Designing a nanobody against a Halorubrum DUF7344 protein

The target was a DUF7344 domain-containing protein from Halorubrum, possibly a single domain of it: MTAIQPTLWSRDNSVRLTVEDAVSVITNSRRRHIITLIEDRDEKMNVGELAEAIAAIEANKEIPEVSSEERKNVYIALTQLHLETLEESGAVTYHERSKHVDRGDTTSGLAQLIRHFESVCETETGNE

The starting nanobody, numbered sequentially like the target, was: EVQLVESGGGLVQAGGSLRLSCVASGIDDDLLDMAWYRQPPGNERDWVATIDPVGTYYADSVKGRFTVSRDNAKNTLYLQMNSLEPEDTATYYCWDDFRVIWGQGTLVTVSS

Folding the sequences together gives this model.
């Protein structure tokens, strides 16, 4: 069944995103990693913990191997760009005063979309 | 290697004051986002205060009584605690959010 049919049944008071907004959020690989990490945790994360995990994934390193500069670059990008974008779409809840990130209203829905895309887009022969 | 060491904890009567210190060693870059947390006996660790390059922020339960500050020349974070109450009894931890490092903690006991 095509995606056109789901738009006929959308709920007006839902916090769910439009297709365009959902795609815009998850087109960036870093935002996909953030959403997946937050979905996989049952508890909120400190921004530093999140930045460290993202830096490790992006550099293909274990966390202790991540350089100070790699962590700093991700930390700054999270606090100045990505967390605001994600909060606006409900993908996370950002507690700016205490520097914590928690699940938002759309985290689970977006994580499901990401997992689905990863399953059907796995044509790159990444047998690693 | 980077370490955070808290000190200044102890036993104090209600209404008293304490100043906690957290010395960061092994640092080759500026301190950025630092925080104090506390863990009351038998409870989870709670956020107390944050200091970043822009300002300071406090949990509602300590606002007006606690002041976080730092001395970058000494790589030291401080928590001035005034008007202490028995409910402030906890192990206080220093947290470097940027480097993802916890201190070992310093115990504060406030007696009635």
């Amino acid at each position: 069944m095509t995606a056109i049919q789901p738009t006929l049944w959308s709920r007006d008071n839902s916090v769910r995103l439009t297709v365009e907004d959902a795609v815009s959020v998850i087109t960036n690989s870093r935002r996909r990693h953030i959403i997946t990490l937050i979905e996989d945790r049952d508890e909120k994360m400190n921004v530093g913990e999140l930045a460290e995990a993202i830096a490790a994934i992006e550099a293909n390193k274990e966390i202790p191997e991540v350089s100070s500069e790699e962590r700093k670059n991700v930390y700054i990008a999270l606090t100045q760009l990505h967390l605001e974008t994600l909060e606006e779409s409900g993908a996370v809840t950002y507690h700016e005063r205490s520097k914590h990130v928690d699940r938002g209203d759309t985290t689970s829905g977006l994580a499901q979309l990401i997992r689905h895309f990863e399953s059907v887009c796995e044509t790159e022969t990444g047998n690693e | 290697e980077v370490q955070l060491v808290e000190s200044g904890g102890g036993l104090v009567q209600a209404g008293g004051s304490l100043r906690l210190s957290c010395v960061a060693s092994g640092i080759d870059d500026d301190l950025l986002d630092m925080a104090w947390y506390r863990q009351p006996p038998g409870n989870e660790r709670d956020w107390v205060a944050t200091i970043d390059p822009v300002g300071t922020y406090y949990a509602d339960s300590v606002k007006g009584r606690f002041t976080v500050s730092r001395d970058n020349a000494k790589n030291t974070l401080y928590l001035q605690m005034n008007s202490l109450e028995p409910e402030d009894t906890a192990t206080y931890y220093c947290w470097d959010d940027f480097r993802v490092i916890w201190g070992q903690g310093t115990l504060v006991t406030v007696s009635s």

None of these binders was made or assayed, and all structures and binding effects are computed predictions.

The first variant, F98D in CDR3, was predicted to bind far worse than the starting design. F98 had packed against K72 and Y75 on a target helix, whereas the variant had no reliable pose. Aspartate could in principle pair with the lysine, but the ring's broad nonpolar surface probably mattered more.

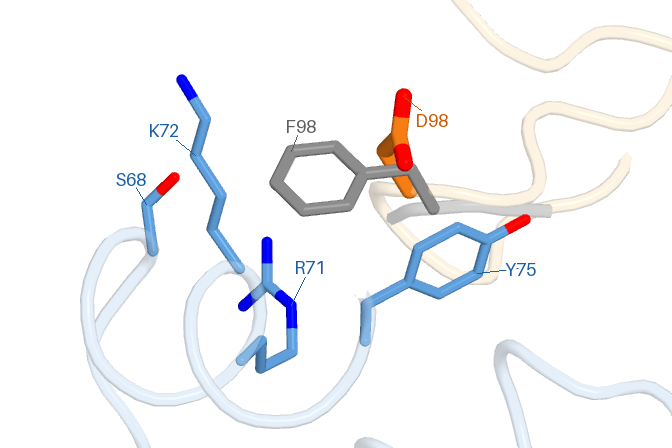
F98D laid onto the earlier design's pose near target S68, R71, K72 and Y75, with the old side chain gray, the new one orange and target residues blue. Only one of the repeated predictions is pictured each time, with dashes for its possible hydrogen bonds; the text goes by what most predictions agree on, which may be fewer bonds.

With W95P, also in CDR3, predicted affinity fell. The tryptophan had rested on target N46 and E49, and no convincing complex was modelled without it. Proline offers much less packing surface and may also have strained the backbone.

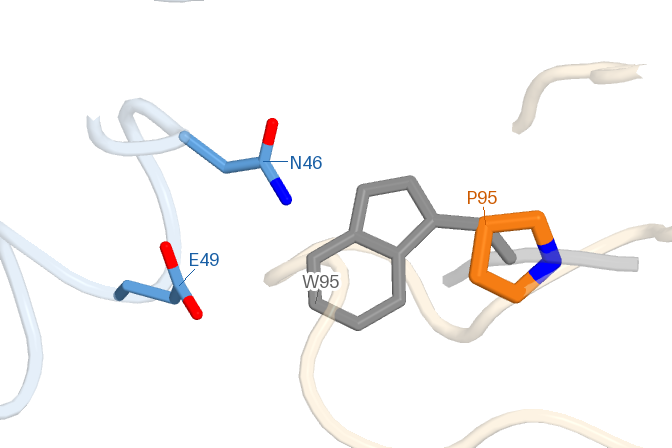
W95P beside target N46 and E49.

T50I in CDR2 scored below the starting design. T50 had formed a hydrogen bond to the backbone of target R97, in a loop. Isoleucine is similarly branched but has no hydroxyl, which may explain why the binding pose became uncertain.

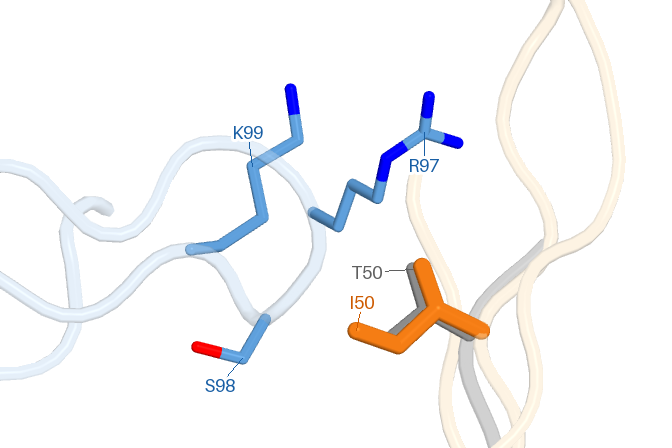
T50I with target R97, S98 and K99.

The CDR3 change V100I was expected to reduce affinity. Valine had lain against the helical target residues G48, E49 and E52, but isoleucine gave no dependable pose. Space over the glycine may have been too tight for an extra carbon.

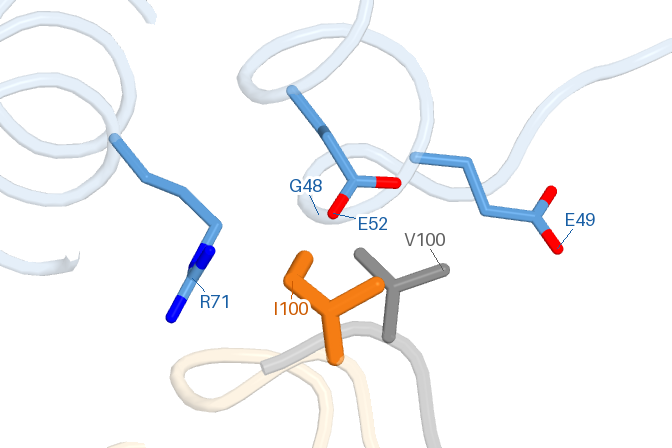
V100I near target G48, E49, E52 and R71.

V100N was also predicted to bind worse, again without a well-defined complex. Asparagine is close to valine in size but polar, so the two results suggested that this patch suited a side chain both compact and nonpolar.

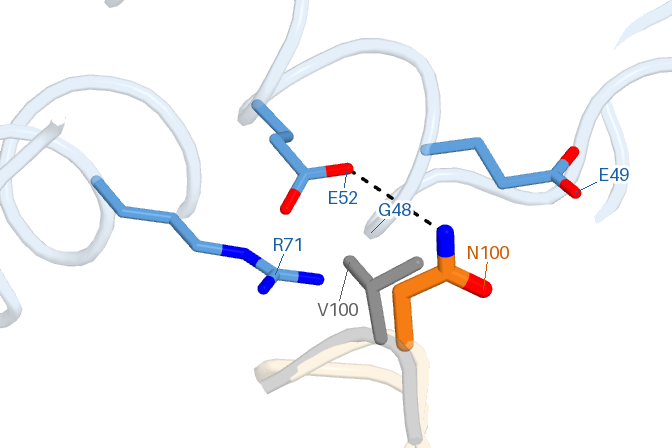
V100N near target G48, E49, E52 and R71.

Y57L in CDR2 lowered predicted affinity. The tyrosine had packed on target R97, and the leucine variant could not be placed with confidence. An aromatic face is a good partner for arginine's flat, charged end, an interaction that leucine cannot reproduce.

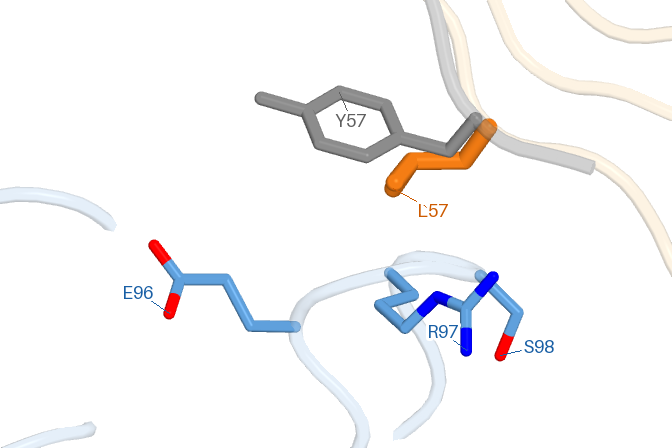
Y57L beside target E96, R97 and S98.

D97F in CDR3 was predicted to bind far better and became the current lead. The aspartate had hydrogen bonded to target Y75 and the backbone of target G48. Phenylalanine gave up those bonds and packed among target N46, Y75 and K99, while binder D33 and T50 also gained packing against that lysine. The ring probably filled this space better and avoided the cost of stripping water from a carboxylate.

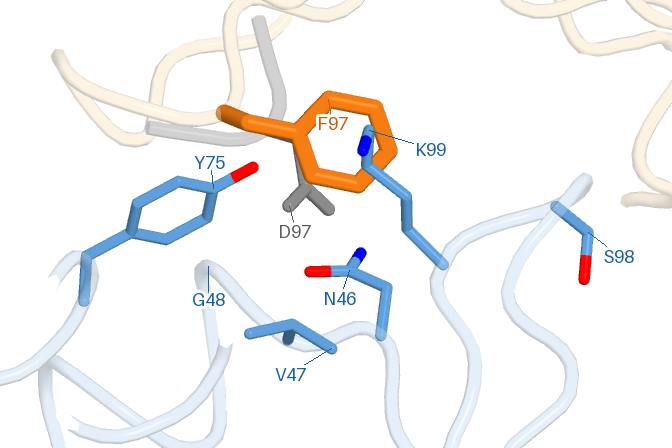
D97F among target N46, G48, Y75 and K99.

On this new background, D52W in CDR2 caused a large fall in predicted affinity. D52 had both packed against target K99 and formed a salt bridge with it. Tryptophan packed on target E96 and K99, but the added surface apparently could not replace the charge pair.

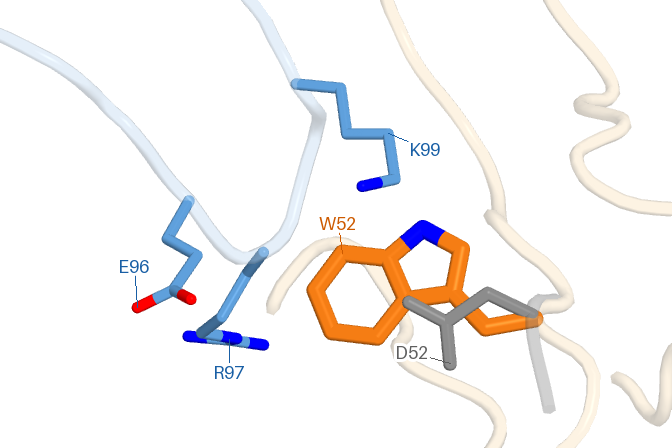
D52W with target E96, R97 and K99.

D52E likewise scored far below the current lead. Glutamate kept both the packing and the salt bridge with target K99, so the contacts did not explain the loss. With both replacements being larger than aspartate, the position may have required a short side chain.

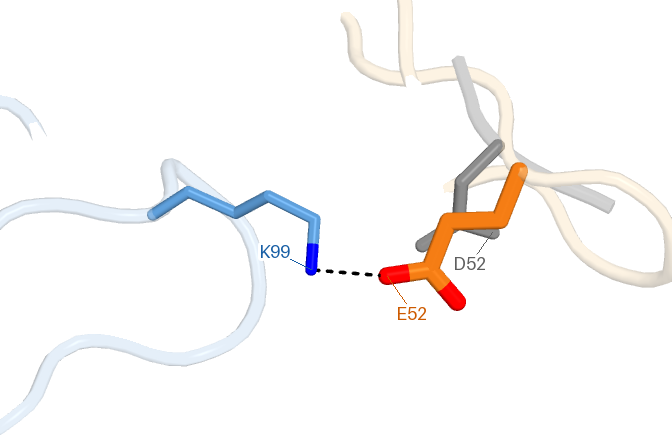
D52E beside target K99.

Predicted affinity rose with R99E in CDR3, and the change was carried forward alongside D97F. The binder's arginine had only grazed target R71, a residue of the same charge. Glutamate formed a salt bridge with R71 and a hydrogen bond with target S68, and the backbone of binder F98 also bonded to R71. Matching the target's charge seemed to outweigh the loss of packing between binder D33 and target K99.

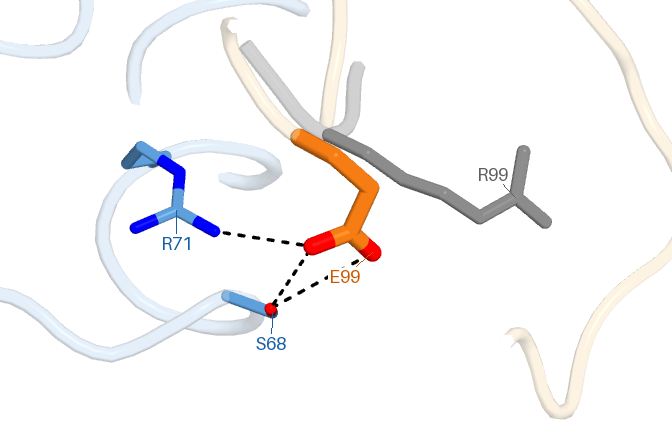
R99E with target S68 and R71.

Shortening that side chain with E99D was expected to reduce affinity. Aspartate made only glancing contact with target S68, R71 and K72, losing the salt bridge and hydrogen bond. The backbone bond from binder F98 to R71 went too, although binder D33 regained its packing on target K99. Negative charge apparently helped only with enough reach.

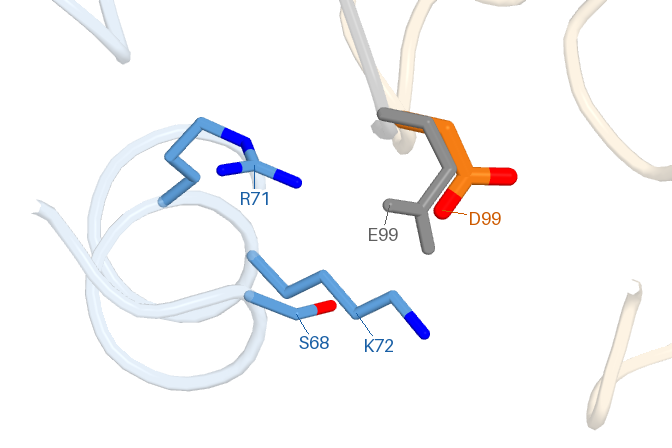
E99D near target S68, R71 and K72.

W95Q was predicted to bind much worse than the current lead. Glutamine exchanged the tryptophan's packing on target N46 and E49 for a hydrogen bond to N46. Packing on target K99 was gained by binder D33 but lost by binder T50, and framework E44 came close to the like-charged target E43. As with proline, removing the aromatic surface was a likely cause.

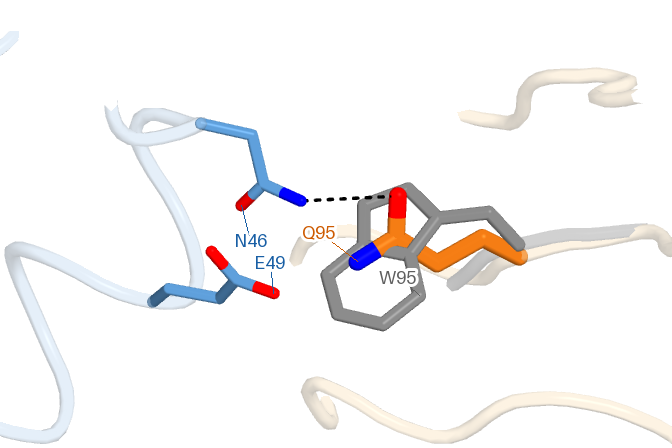
W95Q beside target N46 and E49.

F97N scored below the current lead. Asparagine still packed on target Y75 and hydrogen bonded to target N46, as did framework Y37, but the phenylalanine's packing on target N46 and K99 was gone. As with the original aspartate, polar bonds seemed to be worth less here than a ring filling the space.

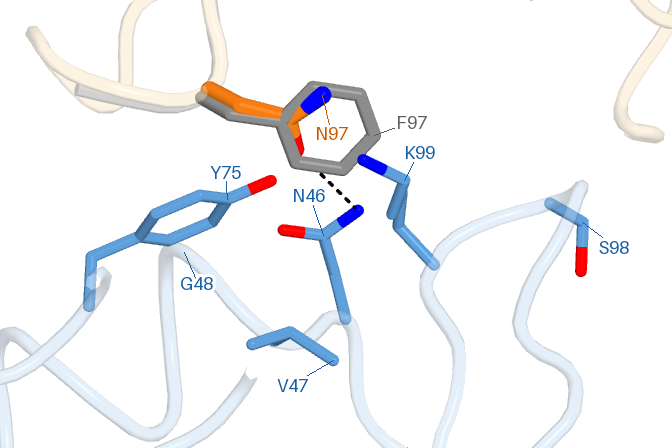
F97N among target N46, G48, Y75 and K99.

For T50H, predicted affinity dropped sharply. Histidine preserved the threonine's hydrogen bond to the backbone of target R97 and its packing on target K99, so its own contacts did not account for the result. Binder D52, however, stopped packing on K99, hinting that the larger ring disturbed its neighbor.

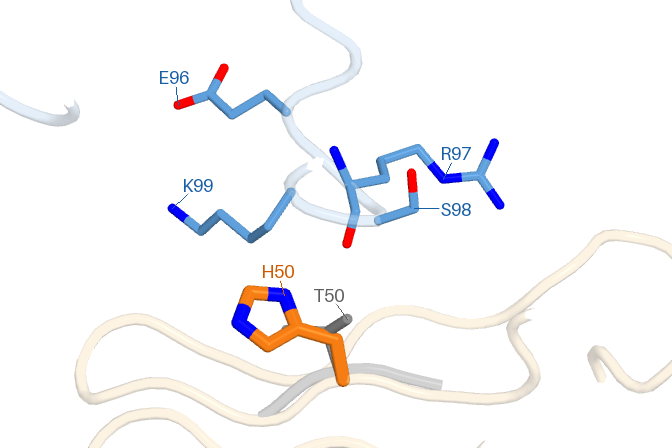
T50H with target E96, R97, S98 and K99.

T50Q was also expected to reduce affinity greatly. Glutamine scarcely met target R97 and K99, and the binder shifted. Binder D52 lost its packing and salt bridge with K99, and framework W47 left target S98. New contacts, from binder D30, L32 and F97 to target K72, Y75 and S98 respectively, did not compensate. Together, the changes at position 50 suggested a need for both small size and hydrogen bonding.

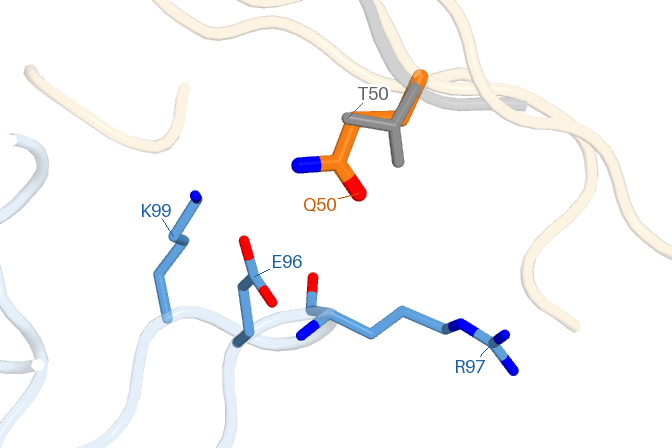
T50Q near target E96, R97 and K99, with the old binder laid onto the new pose.

F97R was predicted to bind far worse. In a shifted pose, the arginine bonded to the backbone of target E96 and R97 and packed against the like-charged target K99, abandoning the ring's contacts with target N46 and Y75. Binder L32 gained packing on target K72, but binder T50, Y58 and W95 lost contacts with target K99, R97 and E49 respectively. Charge repulsion probably added to the cost of removing the ring.

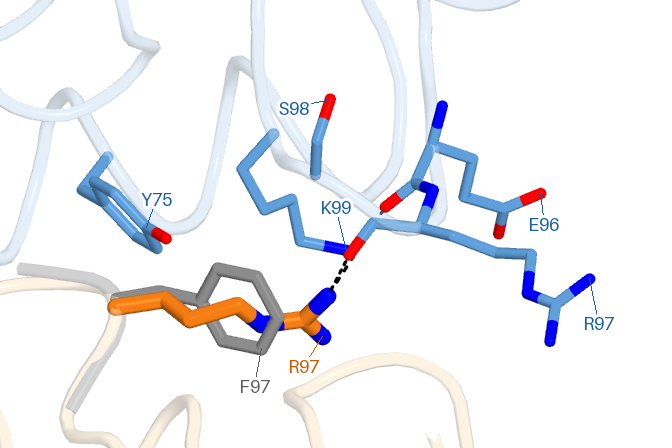
F97R near target Y75, E96, R97 and K99, with the old binder laid onto the new pose.

W95F was expected to enhance affinity and joined D97F and R99E in the current lead. Phenylalanine kept the tryptophan's packing on target N46 but not on E49. Meanwhile, binder D33 packed on target K99 again, and binder F98 reached target I76. Unlike proline or glutamine, it retained an aromatic face, and its smaller size may have let the surrounding residues settle more closely.

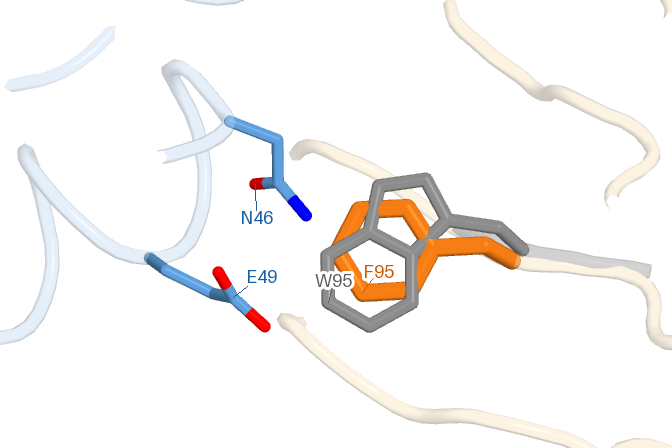
W95F beside target N46 and E49.

P53D in CDR2 left predicted affinity about the same and was not kept. Neither proline nor aspartate made a persistent contact with the target, so the added charge had no evident partner.

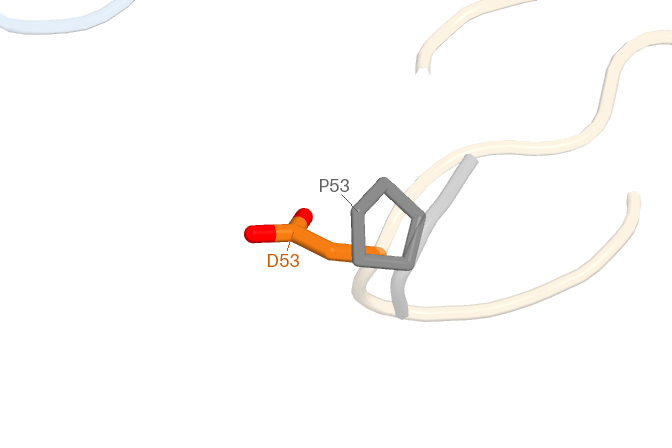
P53D, with no target residue close enough to be drawn.

The best design combined W95F, D97F and R99E, all in CDR3. It was predicted to bind far better than the starting nanobody, with a confidently modelled interface.

Its sequence was: EVQLVESGGGLVQAGGSLRLSCVASGIDDDLLDMAWYRQPPGNERDWVATIDPVGTYYADSVKGRFTVSRDNAKNTLYLQMNSLEPEDTATYYCFDFFEVIWGQGTLVTVSS

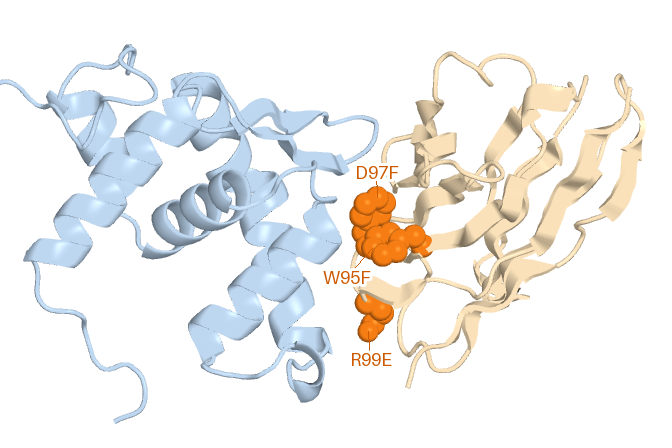
The whole final complex, with the target pale blue, the binder pale orange and the side chains that differ from the start as orange spheres.

For this target, the predictions favored an aromatic core in CDR3: binder F95 on target N46, binder F97 among target N46, Y75 and K99, and binder F98 on target K72, Y75 and I76. Beside that core, they favored a glutamate at binder position 99, long enough to reach target S68 and R71, and a compact, nonpolar valine at binder position 100 against target G48, E49 and E52.

In CDR2, the preferred residues were a small hydrogen-bonding threonine at 50 for the backbone of target R97, a short aspartate at 52 for target K99, and an aromatic tyrosine at 57 for the R97 side chain. Binder D29 and D33 formed salt bridges with target K72 and K99 in the final model, but were never varied. The predictions argued against polar replacements for the CDR3 rings, larger side chains at binder positions 50, 52 and 100, and positive charge facing target R71 or K99. An extra hydrogen bond was generally a poor trade for a well-fitted ring.